The target is a lipocalin-like domain-containing protein from Roseivirga: MKKSIYLLLLISFASCRNTDHLSPLDLVGTWQNTALNVDINSVNDTDSMSTLVVAPGEWEKVLSIKPIKTTYWTDGTFASVYIGLDGKELGREKGKWSISNDSLILVSNNYRNAYRVTFSKDQARFVSLLDWDQDGSRDDLYDGWQKKVN

The starting design is a 68-residue minibinder: MILREEKVHNYRVELSKDKDRYEFDFFSESGMVMVFYKNLGKDEDPEEVYVKKAKGFLSNFGLSYEEK

The site combines an exposed strand around target S50, a helix end and loop at target K61 to I65, and a loop at target W132 to Q134. The binder meets it mainly with its fourth strand, its helix and nearby loops. All structures and binding effects here are computed, not measured, and may be mistaken. Each candidate is compared with the baseline, the best design so far. Residues belong to the binder unless marked as the target's.

Q: I2 in the first strand, G41 in a loop and V51 in the helix have no steady target contact. What does I2L+G41P+V51L do?

A: Predicted binding is about the same, and the baseline stays. The new residues also miss the target, which probably explains the indifference. Elsewhere, F57 gains contact with target W132, and R21 loses its salt bridge to target D47.

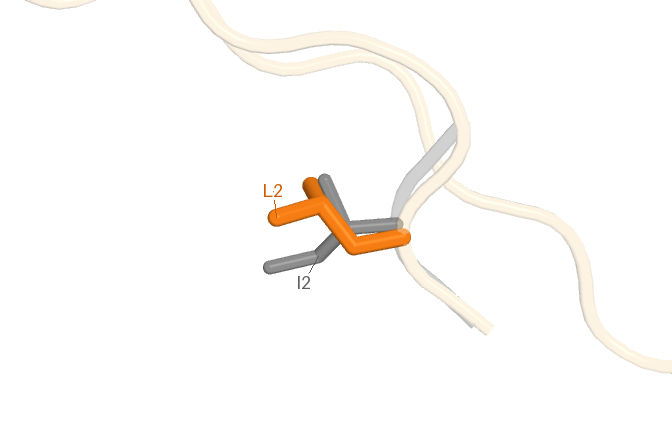
I2L, with no target residue near enough to draw; close-ups show old side chains in gray, new ones in orange and target residues in blue. These views use one predicted model apiece and draw its polar contacts as dashes; the text goes by what most predictions agree on, which may be fewer bonds.

Q: Loop residue S28 grazes target K61, V62 and S64, while strand residue Y37 rests on target S48. In the helix, N60 lies against target W132 and hydrogen-bonds to its backbone. How does S28Y+Y37I+N60V fare?

A: The modelled interaction gets weaker, and the candidate is dropped. It has no reliable pose from which to read contacts. Valine cannot make asparagine's side-chain hydrogen bond, a plausible cost, though the other changes may contribute.

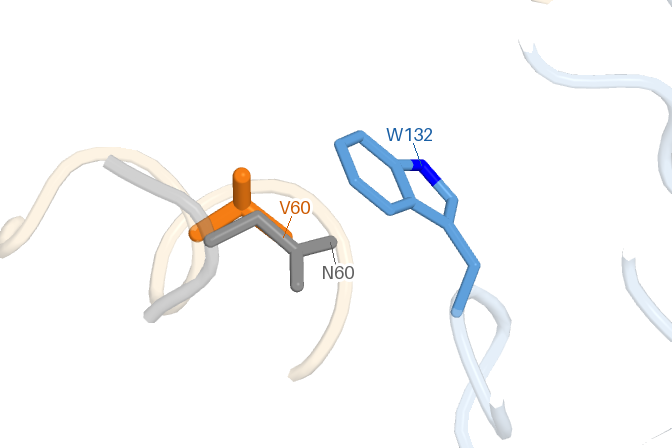
N60V beside target W132.

Q: Y11, in the second strand, touches target L63 and hydrogen-bonds to its backbone. Helix residue K52 brushes target Q134, and N60 bonds to target W132. What follows from Y11K+K52A+N60F?

A: This is predicted to impair binding and is not kept. The model cannot place it confidently. Replacing two residues that bond to the target backbone may be responsible, but neither is tested alone.

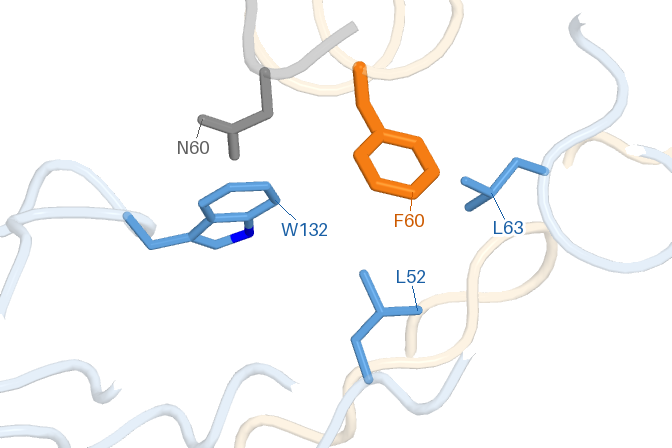
N60F laid onto the baseline pose, with target L52, L63 and W132.

Q: F61, on the helix, nestles against target L63, I65 and W132. What happens with F61Y alone?

A: The candidate is predicted to bind worse, so F61 stays. No trustworthy pose emerges. The only difference is a hydroxyl, which suggests that this hydrophobic patch lacks either room for it or a partner to compensate for burying it.

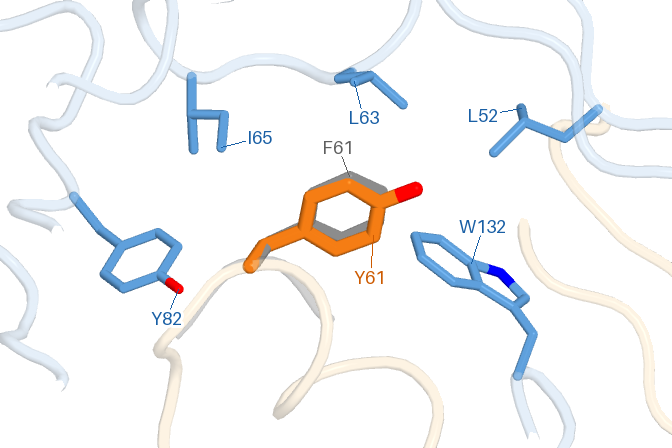
F61Y among target L52, L63, I65, Y82 and W132.

Q: Y11 and N60 bond to the backbone of target L63 and W132, respectively, and loop residue G62 skims target Y82, L90 and G91. What about Y11F+N60W+G62I?

A: It is less likely to bind, by the model, and is set aside with its pose uncertain. Phenylalanine lacks tyrosine's hydroxyl, tryptophan is much larger than asparagine, and isoleucine restricts a loop that glycine leaves flexible. Any of these could matter.

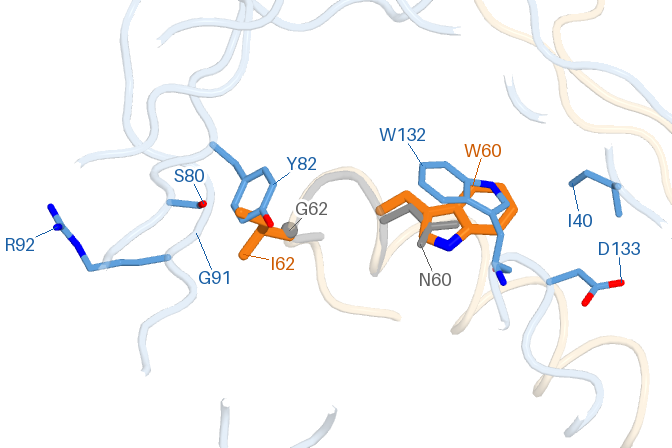
N60W and G62I laid onto the baseline pose, with target residues including Y82, R92 and W132.

Q: In the loops, N10 just reaches target S64, while S30 touches target K61 and bonds to its backbone. The backbone of strand residue V35 bonds to target S50. What does N10P+S30G+V35P bring?

A: The modelled interaction gets much stronger, and this becomes the baseline. P10 sits against target S64 and I65, and P35 keeps the bond to target S50. G30 gives up the bond to target K61, but S28 and the E29 backbone now both hydrogen-bond to target S64. The salt bridge from R21 to target D47 is lost. The prolines may stiffen the backbone while glycine lets its loop settle, though the credit cannot be divided.

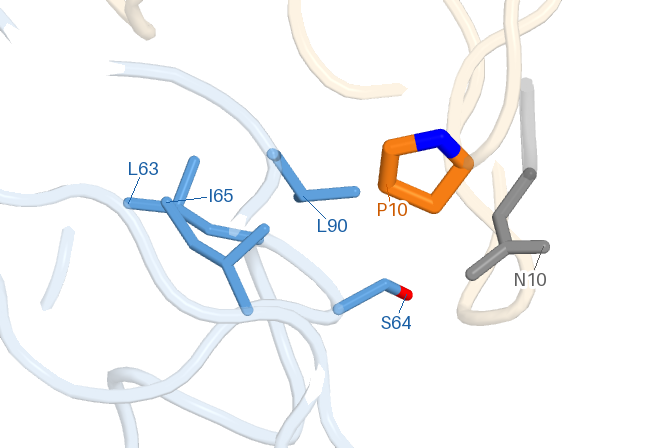
N10P with target L63, S64, I65 and L90.

Q: Y37 now only brushes target D47 and S48. F61 contacts target L63, I65 and W132, and the binder's own L63, in a loop, leans on target L90. How does Y37D+F61I+L63V compare?

A: It is predicted to weaken binding sharply and is discarded. No dependable pose is found. Smaller, branched side chains may underfill the hydrophobic contacts, and aspartate brings negative charge near target D47.

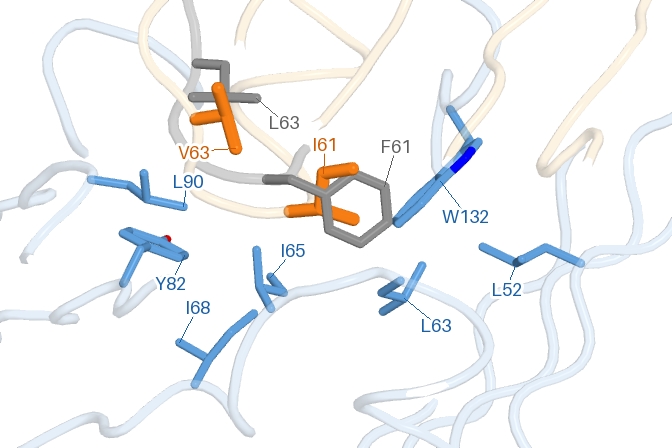
F61I and L63V, with target residues including L63, I65, L90 and W132.

Q: V49, in the helix, makes no steady contact with the target. What is the effect of V49W?

A: It is predicted to improve binding and joins the baseline. W49 has no steady target contact either, so direct contacts do not explain the gain. Elsewhere, S28 settles against target L63 and E29 against target S64, while P10 leaves target I65. An indirect effect through the binder's own packing is possible.

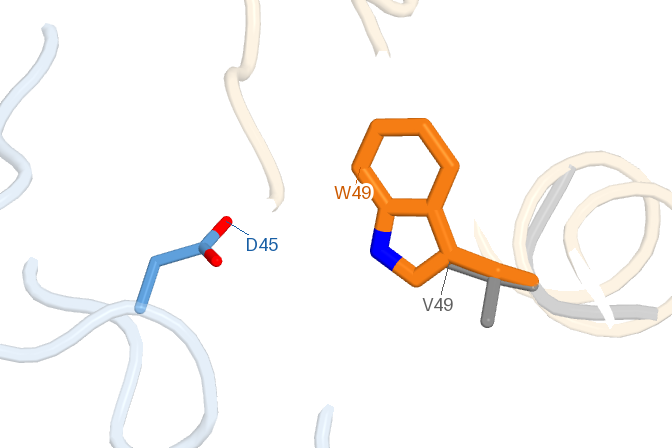
V49W with target D45.

Q: S28 now touches target L63 and hydrogen-bonds to target S64 and the backbone of target V62. Strand residue N39 grazes target N44 and D45, and N60 still bonds to target W132. What comes of S28D+N39R+N60S?

A: The candidate is far less likely to bind, by the model, and the baseline holds. Its placement is unreliable. Aspartate cannot donate hydrogen bonds as serine does, and serine at 60 may be too short to reach the target backbone.

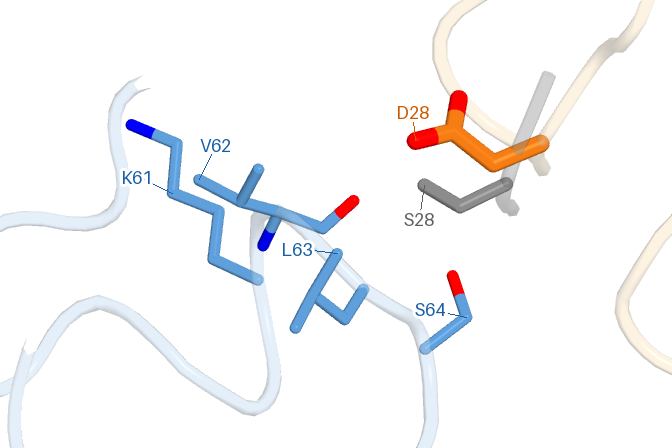
S28D with target K61, V62, L63 and S64.

Q: G30 lightly touches target K61 and S64, Y37 skims target S48, and binder L63 rests on target L90. What does G30Y+Y37L+L63Y do?

A: The modelled interaction gets much weaker, and the changes are dropped. Yet Y30 lies against target K61, L37 makes backbone hydrogen bonds with target S48, and Y63 still meets target L90. These contacts do not explain the loss; the two bulky tyrosines may strain their loops.

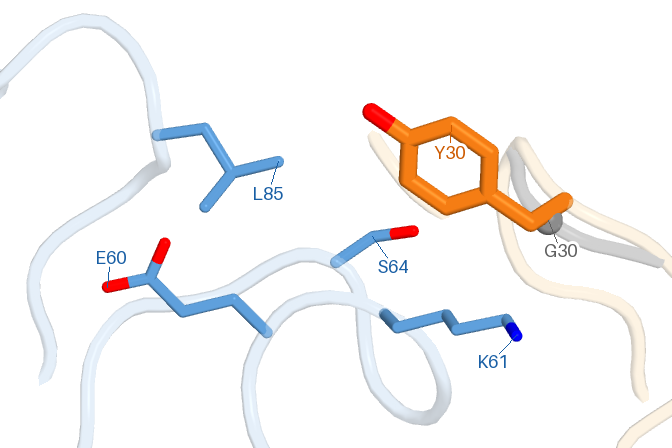
G30Y with target E60, K61, S64 and L85.

Q: Y37 is in slight contact with target S48, N39 with target N44 and D45, and helix residue G56 with target W132 and Q134. How does Y37T+N39I+G56A fare?

A: Predicted binding hardly moves, so the baseline stays. T37 grazes target T46 to S48, the I39 backbone bonds to target D47, A56 presses on target D133 and Q134, and P10 regains target I65. Added contacts apparently need not add predicted strength.

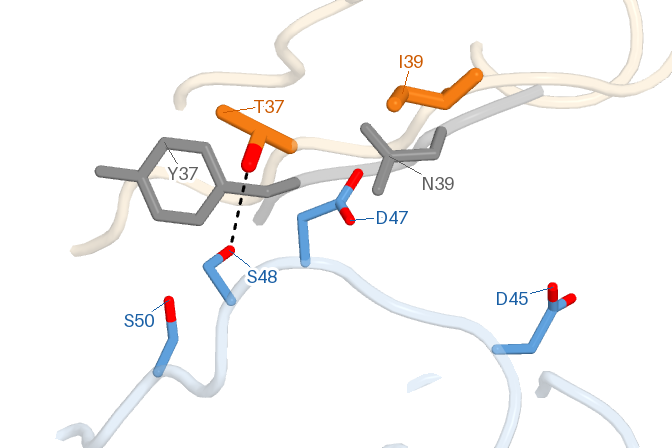
N39I and Y37T with target D45, D47, S48 and S50.

Q: G56 only skims target W132 and Q134. What does G56A do by itself?

A: The modelled interaction is essentially unchanged, and the change is not adopted. The methyl group meets target D133 and Q134, F36 gains target S50, and Y37 engages target S48 more closely. However, K53 loses its bond to the backbone of target D133, so gains and losses may cancel.

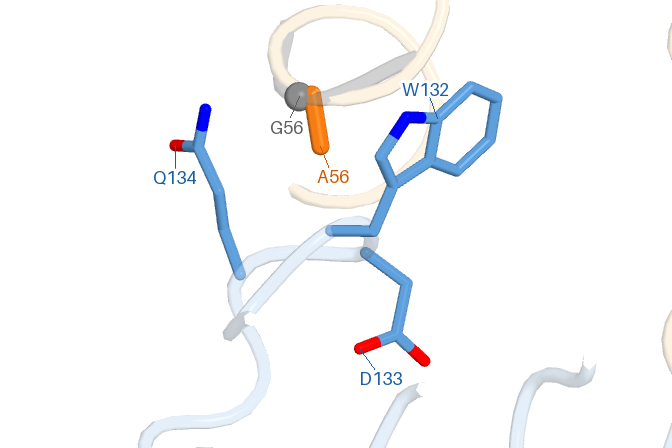
G56A with target W132, D133 and Q134.

Q: Loop residue H9 brushes target L90, the P35 backbone bonds to target S50, and G56 sits by target W132 and Q134. What follows from H9A+P35E+G56P?

A: It is predicted to bind far worse and is not retained. The model finds no convincing pose. Proline within a helix removes a backbone hydrogen bond and may distort the stretch carrying K53, N60 and F61. Losing P35 could also contribute.

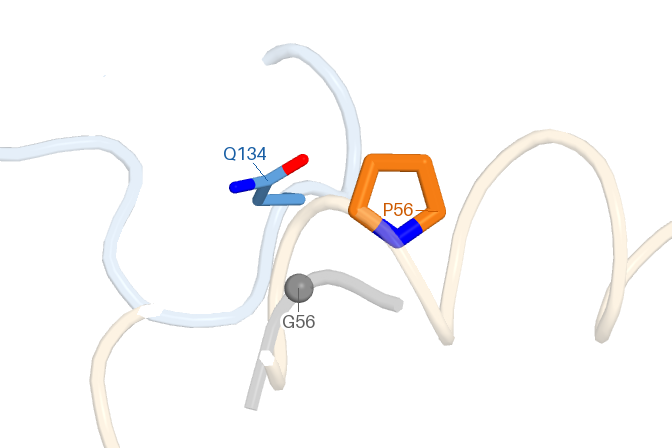
G56P laid onto the baseline pose, with target Q134.

Q: Y37 makes only a glancing contact with target S48. What about Y37T alone?

A: The candidate is predicted to bind about as well, and Y37 stays. T37 hydrogen-bonds with target S48 through the backbone, so the aromatic ring seems dispensable here.

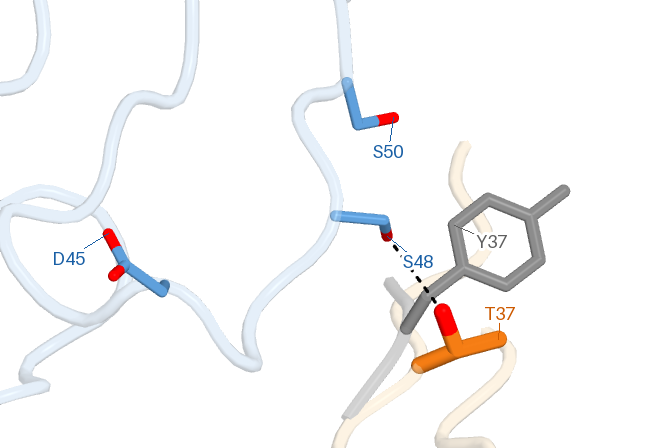
Y37T with target D45, S48 and S50.

Q: Strand residue M34 lies across target I40, S50, T51 and L52. G56 grazes target W132 and Q134, and its helix neighbor F57 grazes target W132. What does M34F+G56F+F57V bring?

A: It is predicted to weaken binding and is dropped. F34 keeps the same partners, F56 meets target W132 and Q134, and F36 gains target W132, while V57 has no steady contact. K53 loses its salt bridge to target D133, and N60 its bond to target W132. A large ring at 56 may push these partners apart.

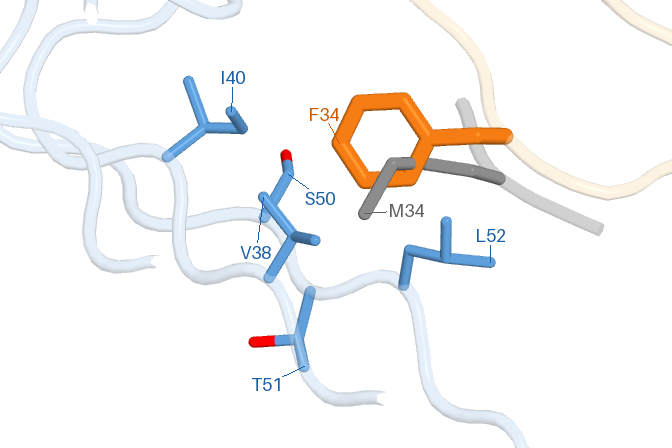
M34F with target V38, I40, S50, T51 and L52.

Q: N39 lies at the rim, just touching target N44 and D45. What is the effect of N39E?

A: Predicted binding stays about level, and the baseline is unchanged. E39 only brushes target T46, while P10 picks up target I65 and Y37 rests on target S48. The position is probably exposed enough to tolerate the charge.

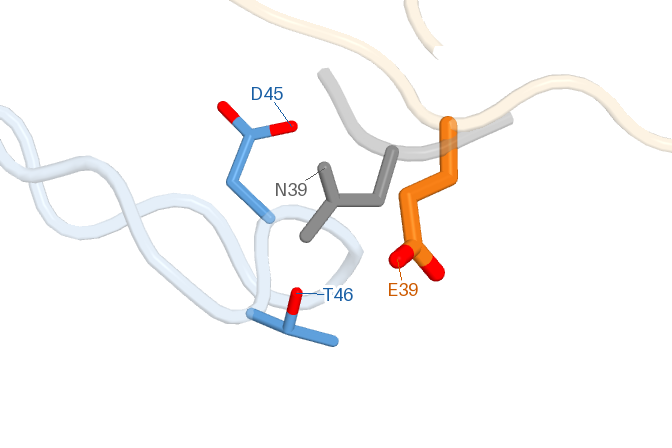
N39E with target D45 and T46.

Q: Strand residue F36 contacts target I40 and D133. G56 skims target W132 and Q134, and F57 skims target W132. How does F36L+G56A+F57M compare?

A: The modelled interaction gets stronger, making this the baseline. L36 keeps target I40 but releases target D133, A56 meets target D133 and Q134, and M57 lies against target W132. Since G56A alone was neutral, the gain probably needs one or both of the other changes. Leucine and flexible methionine may fit around this target loop better than two rigid rings.

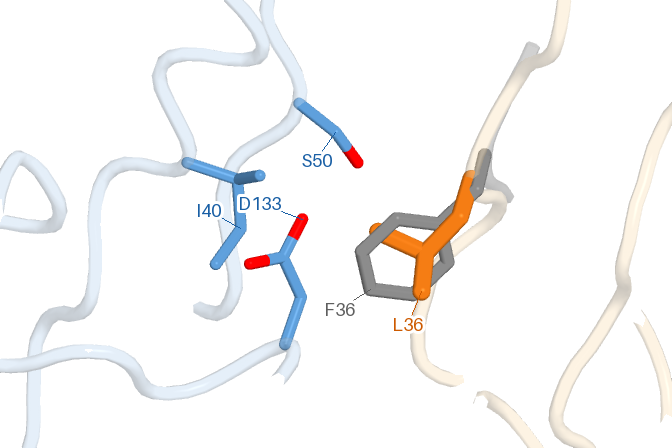
F36L with target I40, S50 and D133.

Q: Y11 touches target L63 and bonds to its backbone, E14 on the same strand has no steady target contact, and Y37 rests on target S48. What does Y11F+E14T+Y37T do?

A: It is predicted to impair binding greatly, and the baseline stands. F11 loses the bond and shifts to target I65, T14 stays clear of the target, and T37 bonds to target S48. New contacts appear from P10, G30 and M34 to target I65, S64 and W132, respectively. Y37T was neutral on an earlier baseline, so the missing tyrosine hydroxyl is the leading suspect, though E14T could affect the fold.

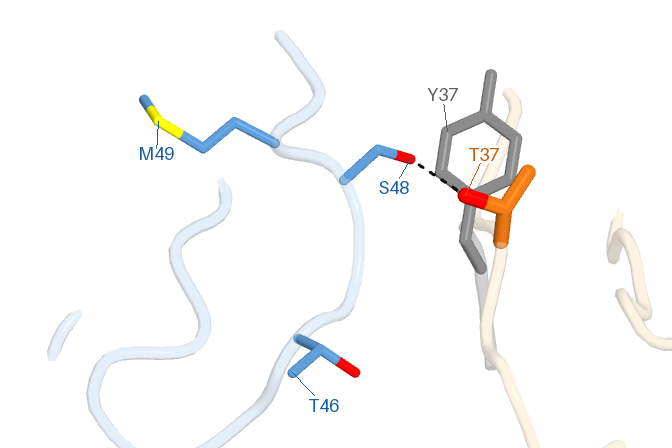
Y37T with target T46, S48 and M49.

The best design carries N10P+S30G+V35P+F36L+V49W+G56A+F57M. It has a confidently modelled interface and is predicted to bind far better than the start.

Its sequence is: MILREEKVHPYRVELSKDKDRYEFDFFSEGGMVMPLYKNLGKDEDPEEWYVKKAKAMLSNFGLSYEEK

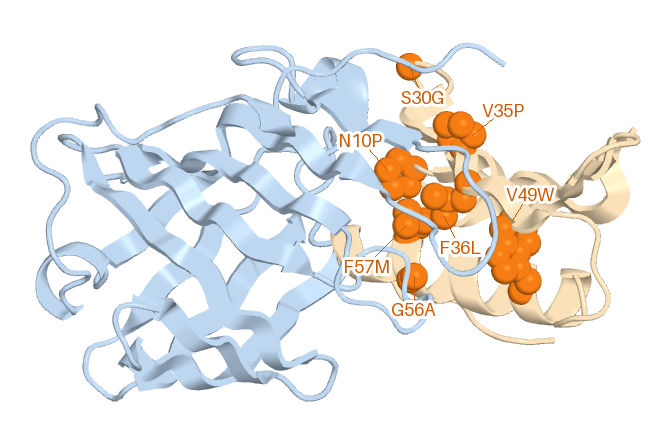
The final complex, with the target in pale blue, the binder in pale orange and side chains that differ from the start as orange spheres.

For this target, the predictions favor hydrophobic contacts flanked by hydrogen bonds to the target backbone. The hydrophobic set is F61 against target L63, I65 and W132, M34 and L36 on target I40, M57 on target W132, and binder L63 on target L90. The polar anchors are Y11 to target L63, S28 to target V62, N60 to target W132, and K53, whose positive charge pairs with target D133. Every candidate replacing Y11, S28 or N60 is predicted to bind worse, although each carries other changes too.

The model also favors prolines at 10 and 35 together with glycine at 30, a small residue at 56, and tryptophan at 49 outside the direct interface. Positions 37 and 39 tolerate some variety. The clearest thing to avoid is a hydroxyl on the ring at 61. Combined changes also argue, less directly, against proline or a large ring at 56, tyrosines at 30 and 63, and trading a polar anchor for extra hydrophobic contact.